Designing a minibinder against an NTF2 fold immunity protein domain-containing protein

The target is an NTF2 fold immunity protein domain-containing protein from Prevotellaceae, possibly a single domain of it.

Target sequence: MDKIEIAKNRLSNFIKAMNSWEKECNKIEEEDIDETEQFRLQKQMLTDIFSEYCTERKRQNGRPNTISYGAEGSFEYDPEEERIINTNECENKVLITTKREKPMQEEFIYTLLWKGGNWLLDSKKRYSRWKNKWEVVSL

Starting binder sequence: LTIEKPEIRSFDDLEAWVEEALREAAEYPRDELHRARDRRARGEDAPPDGIVARGVLRELRRYLGQVAAIVLSALRRLARR

Folding the sequences together gives this model.
Amino acid sequence: MDKIEIAKNRLSNFIKAMNSWEKECNKIEEEDIDETEQFRLQKQMLTDIFSEYCTERKRQNGRPNTISYGAEGSFEYDPEEERIINTNECENKVLITTKREKPMQEEFIYTLLWKGGNWLLDSKKRYSRWKNKWEVVSL
Amino acid sequence: LTIEKPEIRSFDDLEAWVEEALREAAEYPRDELHRARDRRARGEDAPPDGIVARGVLRELRRYLGQVAAIVLSALRRLARR
Repeated sequence: MDKIEIAKNRLSNFIKAMNSWEKECNKIEEEDIDETEQFRLQKQMLTDIFSEYCTERKRQNGRPNTISYGAEGSFEYDPEEERIINTNECENKVLITTKREKPMQEEFIYTLLWKGGNWLLDSKKRYSRWKNKWEVVSL
Repeated sequence: LTIEKPEIRSFDDLEAWVEEALREAAEYPRDELHRARDRRARGEDAPPDGIVARGVLRELRRYLGQVAAIVLSALRRLARR
């Protein structure tokens, strides 16, 4: 499997992991446990995902420092809705462009870096059709 | 939720602007609820979910009213061309 295919698989697995996390967060909300314990559980799972898939960049203004997730029909990460439409390799960096149609049409670019023998997610951008530019968003 | 006055010169511009506005409106309730829950989980003073939801509803009504006004104004201008 070439390096591009490895990078695509890493992104796909991250999307799956995040989707599962969002589903589990919703289940935890419904449980009769105190709010502090709910947060601890949700944050620990998220931190574990970021530790496995993402660079160690400090992310003060988003996940995993904060908790944000969708509900059924509007998950932020959905492996059945988001598909890879382009890849672009530059030395130790791969840019993977994705598209999704639901709940809204969106295009993203994920930047992956080759570090320590793995492709790690470093950043995400969303295309703003109104501003005609790619804007950085949290992973 | 804030709106910078858009310069809408085509139906394509209007569509793109509306999509972005609606995306923000769709994300806002989730973000506000999670922010309040996060603060409460950390021991900070933040309103319970019912209070947050009422504030979110009021803000959404205000925001969507502004979006609607902008859309109608743009449609009137585009229709005169």

All structures and binding outcomes here are computational predictions, and none has been measured.

The first candidate, D13E, is predicted to improve binding. In the binder's first helix, Asp13 rests against Trp130, a loop residue of the target. Glutamate keeps the negative charge and adds a methylene group, yet only grazes the ring, so the contacts do not explain the gain. Glutamate's greater helix propensity may contribute. This candidate becomes the incumbent, the best design so far and the basis for further substitutions.

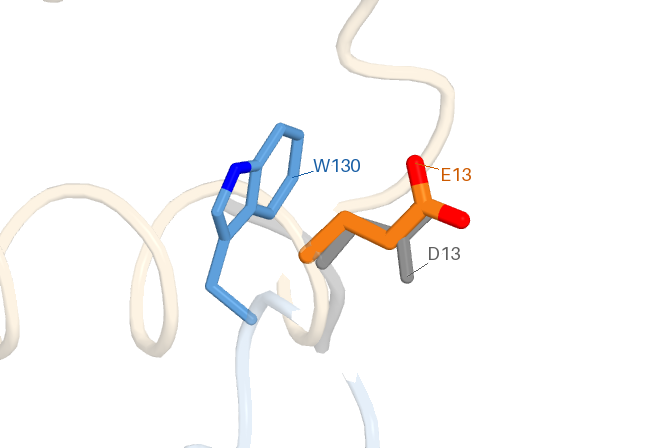
D13E beside target Trp130, with the old side chain in gray, the new one in orange and the target in blue. These views use one predicted model apiece and draw its polar contacts as dashes; only those that persist from model to model count as bonds in the text.

R37L is predicted to impair binding severely. Binder Arg37, farther along the same helix, forms a salt bridge with Glu29 in a target helix. Leucine cannot pair with a carboxylate and lies against target Glu35 instead. A nonpolar contact with an acidic residue is probably poor compensation for the lost ion pair, and Arg37 stays.

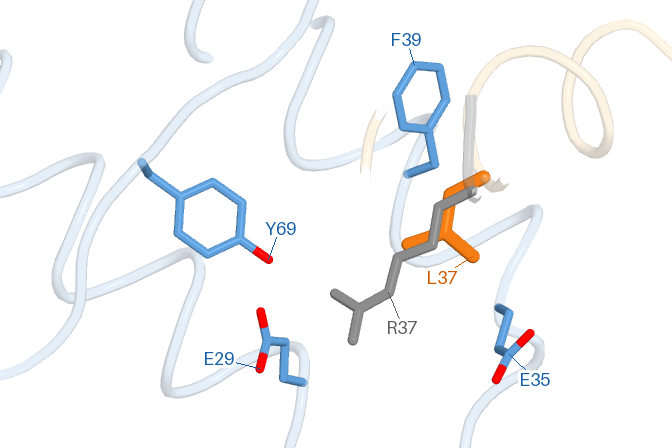
R37L with target Glu29, Glu35, Phe39 and Tyr69.

With W17F+D31R+R37E, predicted binding is greatly reduced. In the incumbent, binder Trp17 lies against target Trp130, Asp31 brushes target Ser68, and Arg37 pairs with target Glu29. The candidate cannot be placed reliably on the target, so its new contacts are unknown. Putting an acid opposite Glu29 is a plausible cause, but the three substitutions cannot be judged separately.

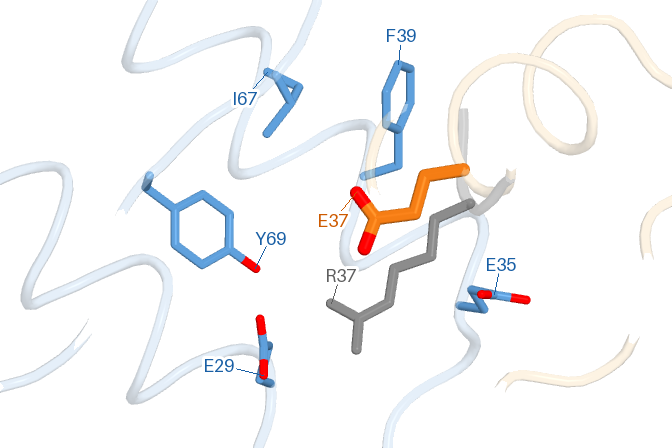
R37E laid onto the earlier design's pose, with target Glu29, Glu35, Phe39, Ile67 and Tyr69.

E19S+R30F+D38G is also predicted to be very harmful, and its binding mode is uncertain. It removes the charges that link binder Glu19 to target Arg129 and binder Arg30 to target Glu76, along with the side chain that meets target Phe39. Glycine also tends to destabilize a helix. Any of these could matter, and none is kept.

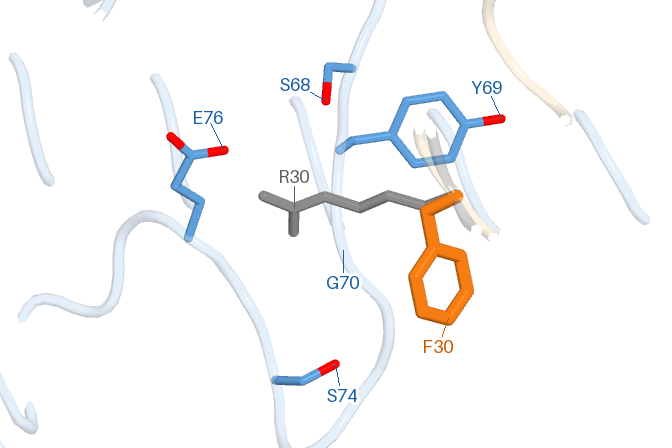
R30F laid onto the earlier design's pose, with target Ser68, Tyr69, Gly70, Ser74 and Glu76.

The combination E19K+E20L+R40E is predicted to weaken binding sharply. It reverses the binder's charge at two salt bridges, those from Glu19 to target Arg129 and from Arg40 to target Glu35. It also removes Glu20, which hydrogen-bonds to target Ser128, touches Trp130 and pairs with Lys131. No dependable model of the complex emerges. Lost charge complementarity is a reasonable inference, though no single substitution can be blamed from this result.

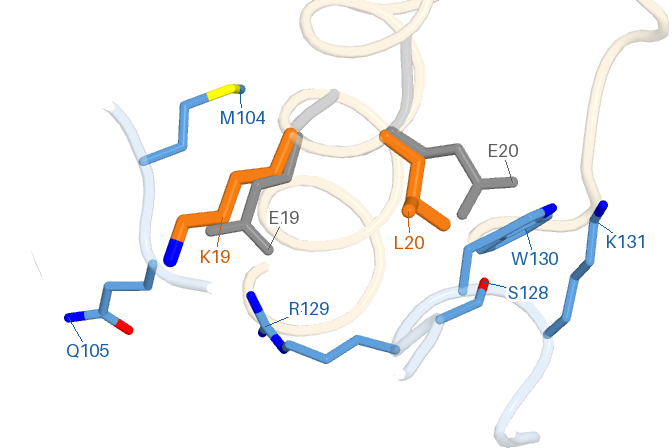
E20L and E19K laid onto the earlier design's pose, with target Met104, Gln105, Ser128, Arg129, Trp130 and Lys131.

E13M is predicted to impair binding. Methionine, like the glutamate it replaces, hardly reaches target Trp130, so its hydrophobicity adds little contact. Elsewhere, the salt bridges from binder Glu20 to target Lys131 and from binder Arg23 to target Glu106 disappear. The effect may be indirect, or the acid may suit the nearby basic residues of the target. Glu13 is retained.

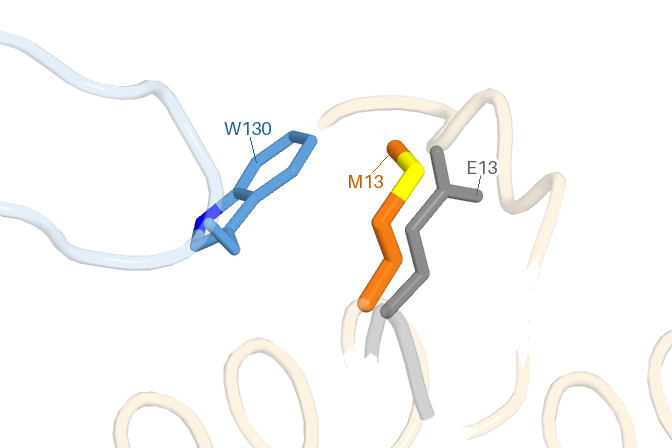
E13M beside target Trp130.

For R23E, predicted binding is much reduced. Binder Arg23 lies against target Met104 and Arg126 and forms a salt bridge with Glu106 on a target strand. Its closeness to Arg126 might suggest that an acid would fit better, but the glutamate candidate has no trustworthy bound arrangement. The long side chain and the pairing with Glu106 probably outweigh the repulsion between the arginines.

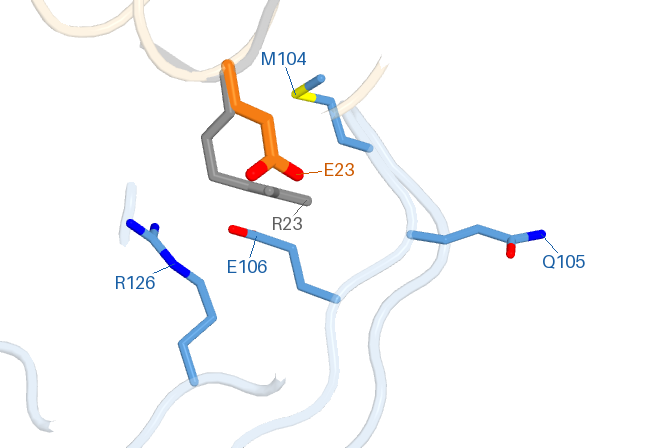
R23E laid onto the earlier design's pose, with target Met104, Gln105, Glu106 and Arg126.

R37V is predicted to be strongly harmful. Valine makes contact with target Glu35 and Phe39 but gives up the salt bridge to Glu29. Leucine and valine differ in shape and helix propensity, yet both fare poorly, which points to the missing arginine chemistry as the common cause.

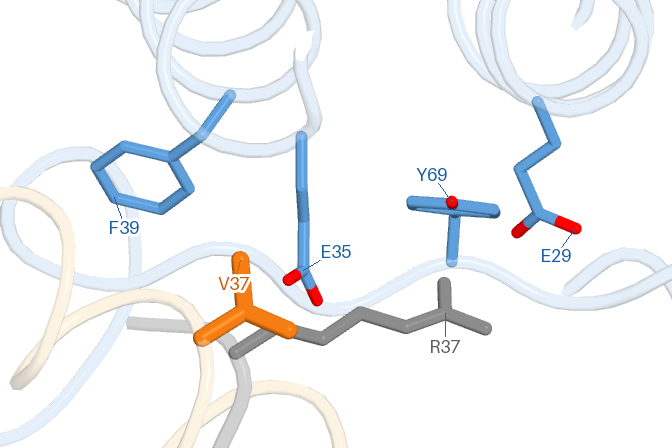
R37V with target Glu29, Glu35, Phe39 and Tyr69.

R40K is predicted to weaken binding. Binder Arg40 forms a salt bridge with target Glu35, whereas the shorter lysine only just reaches that residue. Binder Arg37 also loses its bridge to target Glu29. Although the charge is conserved, the reach and broad hydrogen-bonding surface of the guanidinium group may be needed here. The incumbent stands.

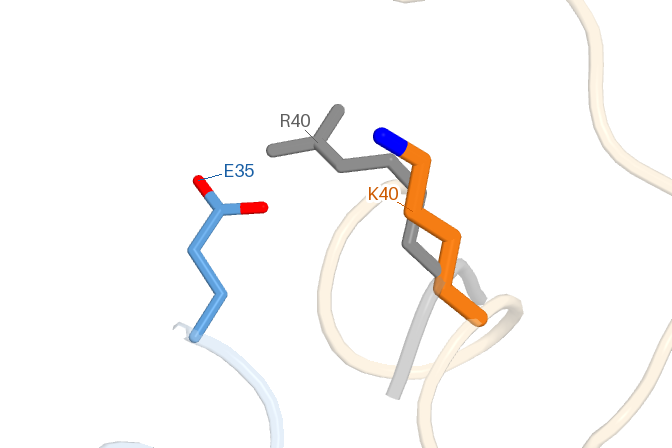
R40K beside target Glu35.

H34V is predicted to impair binding substantially. Binder His34 sits against the target loop residues Ile67, Ser68 and Tyr69 and hydrogen-bonds to the backbone of Ile67. Valine retains only a contact with Ile67. A flat, polar ring probably suits this loop because it both covers the surface and satisfies an exposed backbone group.

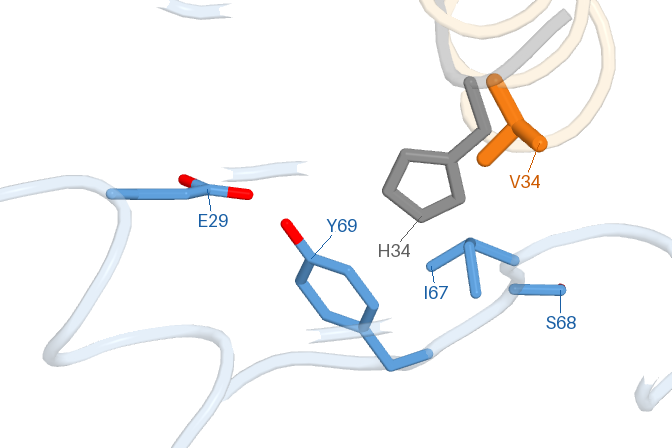
H34V with target Glu29, Ile67, Ser68 and Tyr69.

A26R is predicted to strengthen binding. Binder Ala26 has no consistent contact with the target. Arginine reaches across to hydrogen-bond with both the side chain and the backbone of target Ser74, and it lies along Pro103 and Met104. Filling this unused space seems to outweigh the loss of binder Glu20's salt bridge to target Lys131 and binder His34's hydrogen bond to target Ile67. This candidate, carrying Glu13 and Arg26, is the new incumbent.

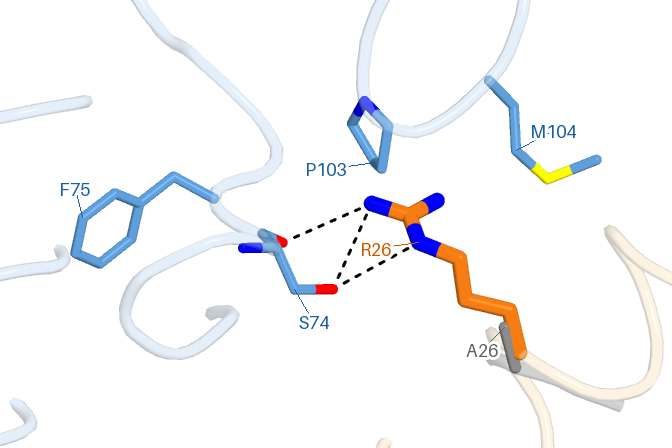
A26R with target Ser74, Phe75, Pro103 and Met104.

With E20L alone, predicted binding is greatly reduced and the binder's placement is unresolved. In the incumbent, Glu20 hydrogen-bonds to Ser128 on a target strand while sitting near target Glu135. Leucine would relieve that repulsion, but it cannot accept a hydrogen bond. The polar contact appears to be worth more than the unfavorable neighbor costs.

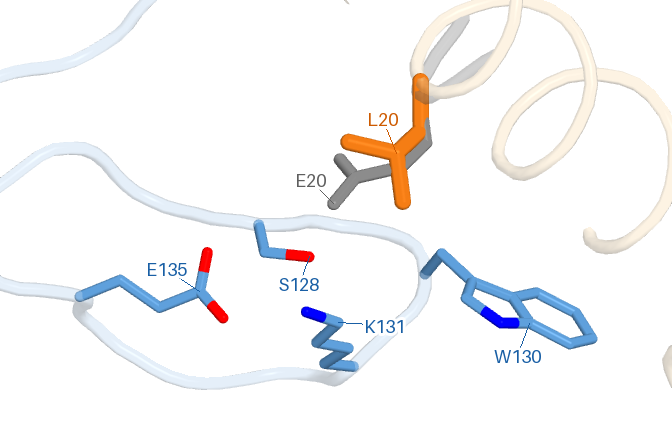
E20L laid onto the earlier design's pose, with target Ser128, Trp130, Lys131 and Glu135.

L22E is predicted to be highly harmful. Binder Leu22 makes only glancing contact with target Met104, and the candidate yields no reliable complex. So small a contact does not explain so large a loss. Leucine may support the binder's own fold, or a charge may be poorly tolerated beside the methionine.

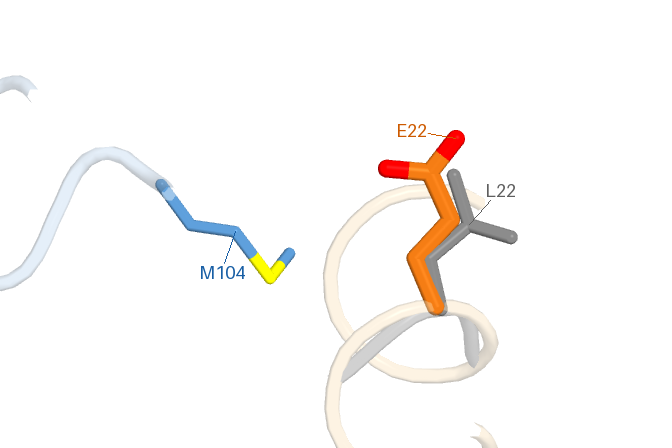
L22E laid onto the earlier design's pose, with target Met104.

R40T is predicted to impair binding. Threonine loses the salt bridge to target Glu35 and merely brushes Thr36. Hydrogen bonds appear from binder Asp31 to target Ser68 and from binder His34 to the target's Ile67 backbone, but they evidently do not compensate. As with lysine at position 40, binder Arg37 loses its bridge to target Glu29, suggesting that the two arginines work together.

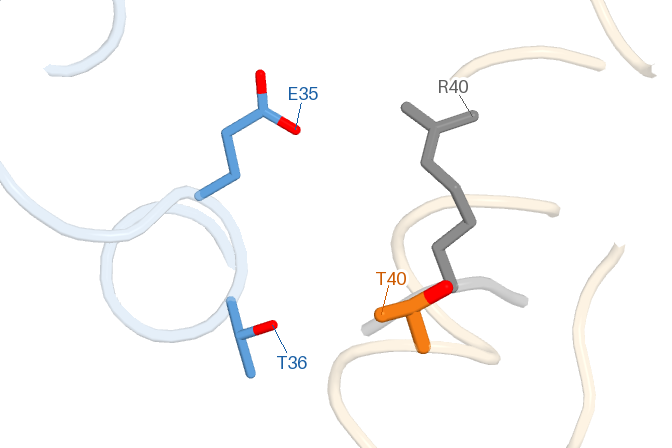
R40T with target Glu35 and Thr36.

H34E is predicted to weaken binding considerably. In this incumbent, binder His34 covers target Ile67, Ser68 and Tyr69, with its hydrogen bond going to the Tyr69 backbone. Glutamate touches only Ile67. Binder Arg42 also loses a hydrogen bond to the backbone of target Asn65, while a repulsion between binder Glu27 and target Glu106 disappears. Since neither valine nor glutamate can stand in for histidine, the ring's shape and hydrogen bonding probably both count.

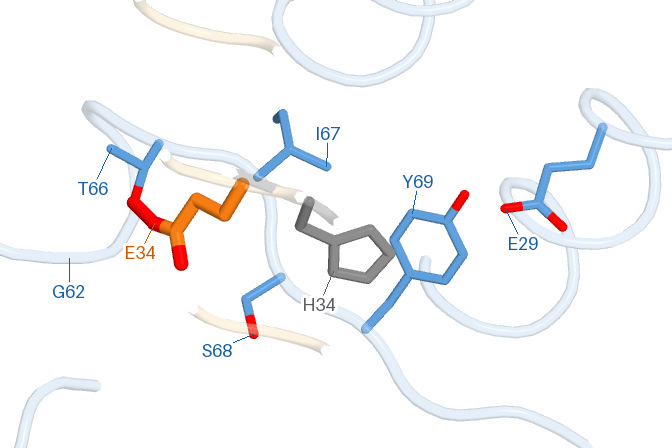
H34E with target Glu29, Gly62, Thr66, Ile67, Ser68 and Tyr69.

Tested by itself, E19K is predicted to be very harmful. Binder Glu19 pairs with target Arg129, and lysine would turn that attraction into repulsion. The candidate has no well-defined binding mode, so this mechanism is an inference. It does agree with the poor outcomes of both earlier combinations that removed this acid.

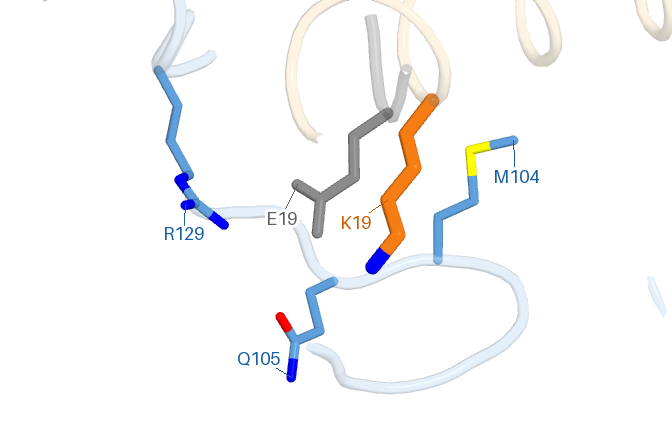
E19K laid onto the earlier design's pose, with target Met104, Gln105 and Arg129.

E15S+R26Y+D38N is predicted to improve binding. Binder Ser15 gives up a salt bridge to target Arg129 and now only skims it. Tyr26 lacks the arginine's hydrogen bonds to target Ser74 but lays its ring against Ser74, Pro103 and Met104. Asn38 keeps the contact with target Phe39, adds one with Thr66, and hydrogen-bonds to the Ile67 backbone, as an amide can and a charged carboxylate cannot when a donor is needed.

Elsewhere, binder Glu20 gains contact with target Trp130, and binder Arg42 loses both its hydrogen bond to the target's Asn65 backbone and its repulsive approach to target Lys43. The gain cannot be assigned to any one substitution, and all three pass into the new incumbent.

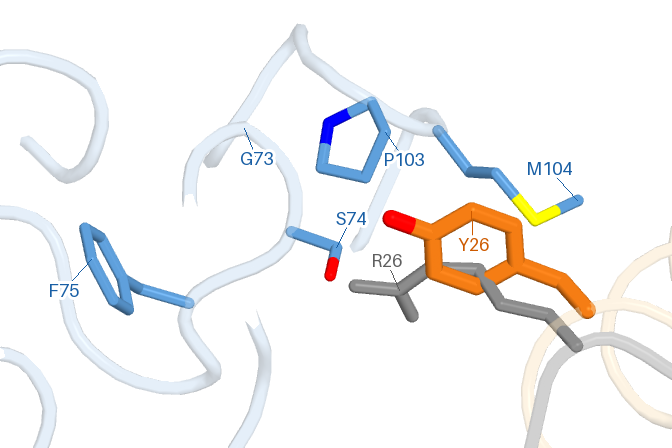
R26Y with target Gly73, Ser74, Phe75, Pro103 and Met104.

For I8L+N38L+A41L, predicted binding is sharply reduced. In a binder loop, Leu8 makes less contact with target Trp130 than isoleucine does. Leu38 still meets target Phe39 but loses Thr66 and the hydrogen bond to Ile67, while Leu41 extends its contacts from Phe39 to Glu35 and Thr36.

The rest of the helix responds too. Binder Tyr26 loses target Pro103 and Met104, and binder Arg23 loses a hydrogen bond to the target's Gln105 backbone, although binder Glu20 and Arg30 gain hydrogen bonds to target Trp130 and Ser68, respectively. Extra bulk may shift the helix, but the individual effects are unresolved, and the incumbent is unchanged.

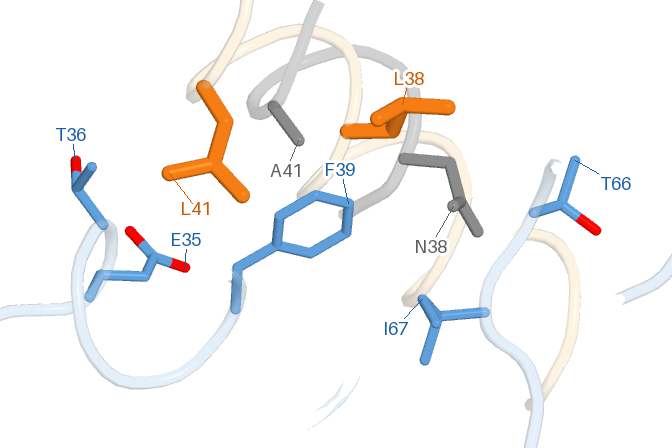
N38L and A41L with target Glu35, Thr36, Phe39, Thr66 and Ile67.

R40K, applied to this incumbent, is again predicted to weaken binding. This time lysine does form the salt bridge with target Glu35. Binder Arg37 nevertheless loses target Glu29 and contacts Phe39 and Gln42 instead. That lost bridge is common to every single substitution at position 40, so Arg40 may matter partly by keeping its neighbor in place.

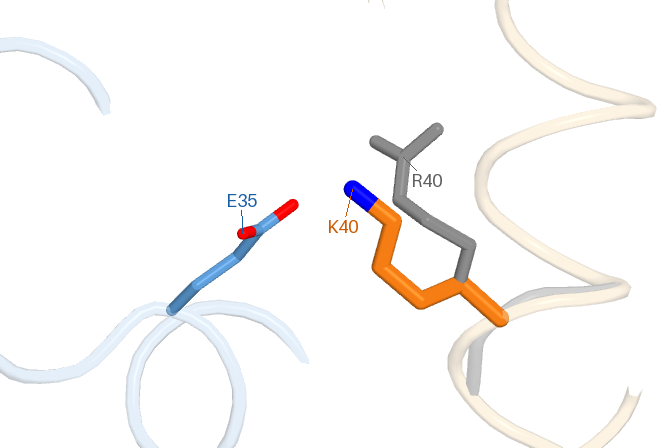
R40K shown with target Glu35.

The best design overall therefore carries D13E+E15S+A26Y+D38N relative to the start. Its predicted binding is greatly improved, and its interface is modelled with confidence.

Final binder sequence: LTIEKPEIRSFDELSAWVEEALREAYEYPRDELHRARNRRARGEDAPPDGIVARGVLRELRRYLGQVAAIVLSALRRLARR

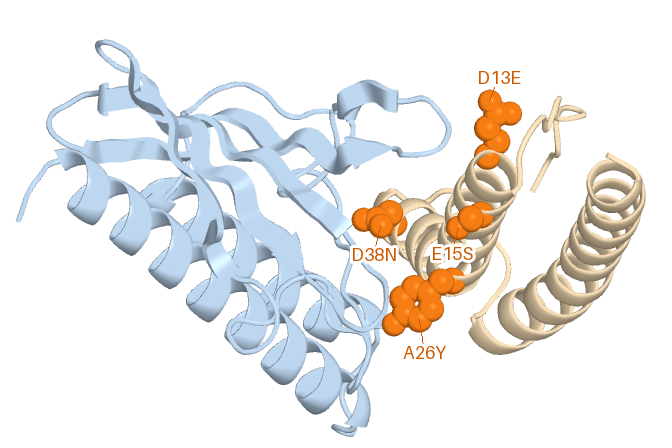
The final complex, with the target in pale blue, the binder in pale orange and the side chains that differ from the start as orange spheres.

The predictions favor a long binder helix whose charges alternate to match the target. At one end, binder Pro6, Ile8, Ala16 and Trp17 supply nonpolar contacts around target Trp130. Acids suit the adjoining surface: binder Asp12 and Glu19 pair with target Arg129, and Glu20 engages Ser128 and Lys131. Glutamate is preferred at position 13 for unclear reasons, while the acid at 15 can be spared, at least in combination.

In the middle, the predictions favor keeping Leu22 and Arg23, the latter paired with target Glu106. Position 26 benefits from a large side chain, arginine or tyrosine, that reaches target Ser74, Pro103 and Met104. Binder Glu27 and Arg30 pair with target Arg126 and Glu76, though neither is tested alone. Toward the far end, the favored residues are histidine at 34 against the target's Ile67 to Tyr69 loop, and arginines at 37 and 40 for target Glu29 and Glu35. The best design also has asparagine at 38 for the Ile67 backbone and a small alanine at 41 beside Phe39.

The changes to avoid, according to these predictions, are charge reversal at 19 or 23, an acid at 22, nonpolar replacements at 20 or 37, and loss of the ring at 34. At position 40, even lysine is expected to bind less well than arginine.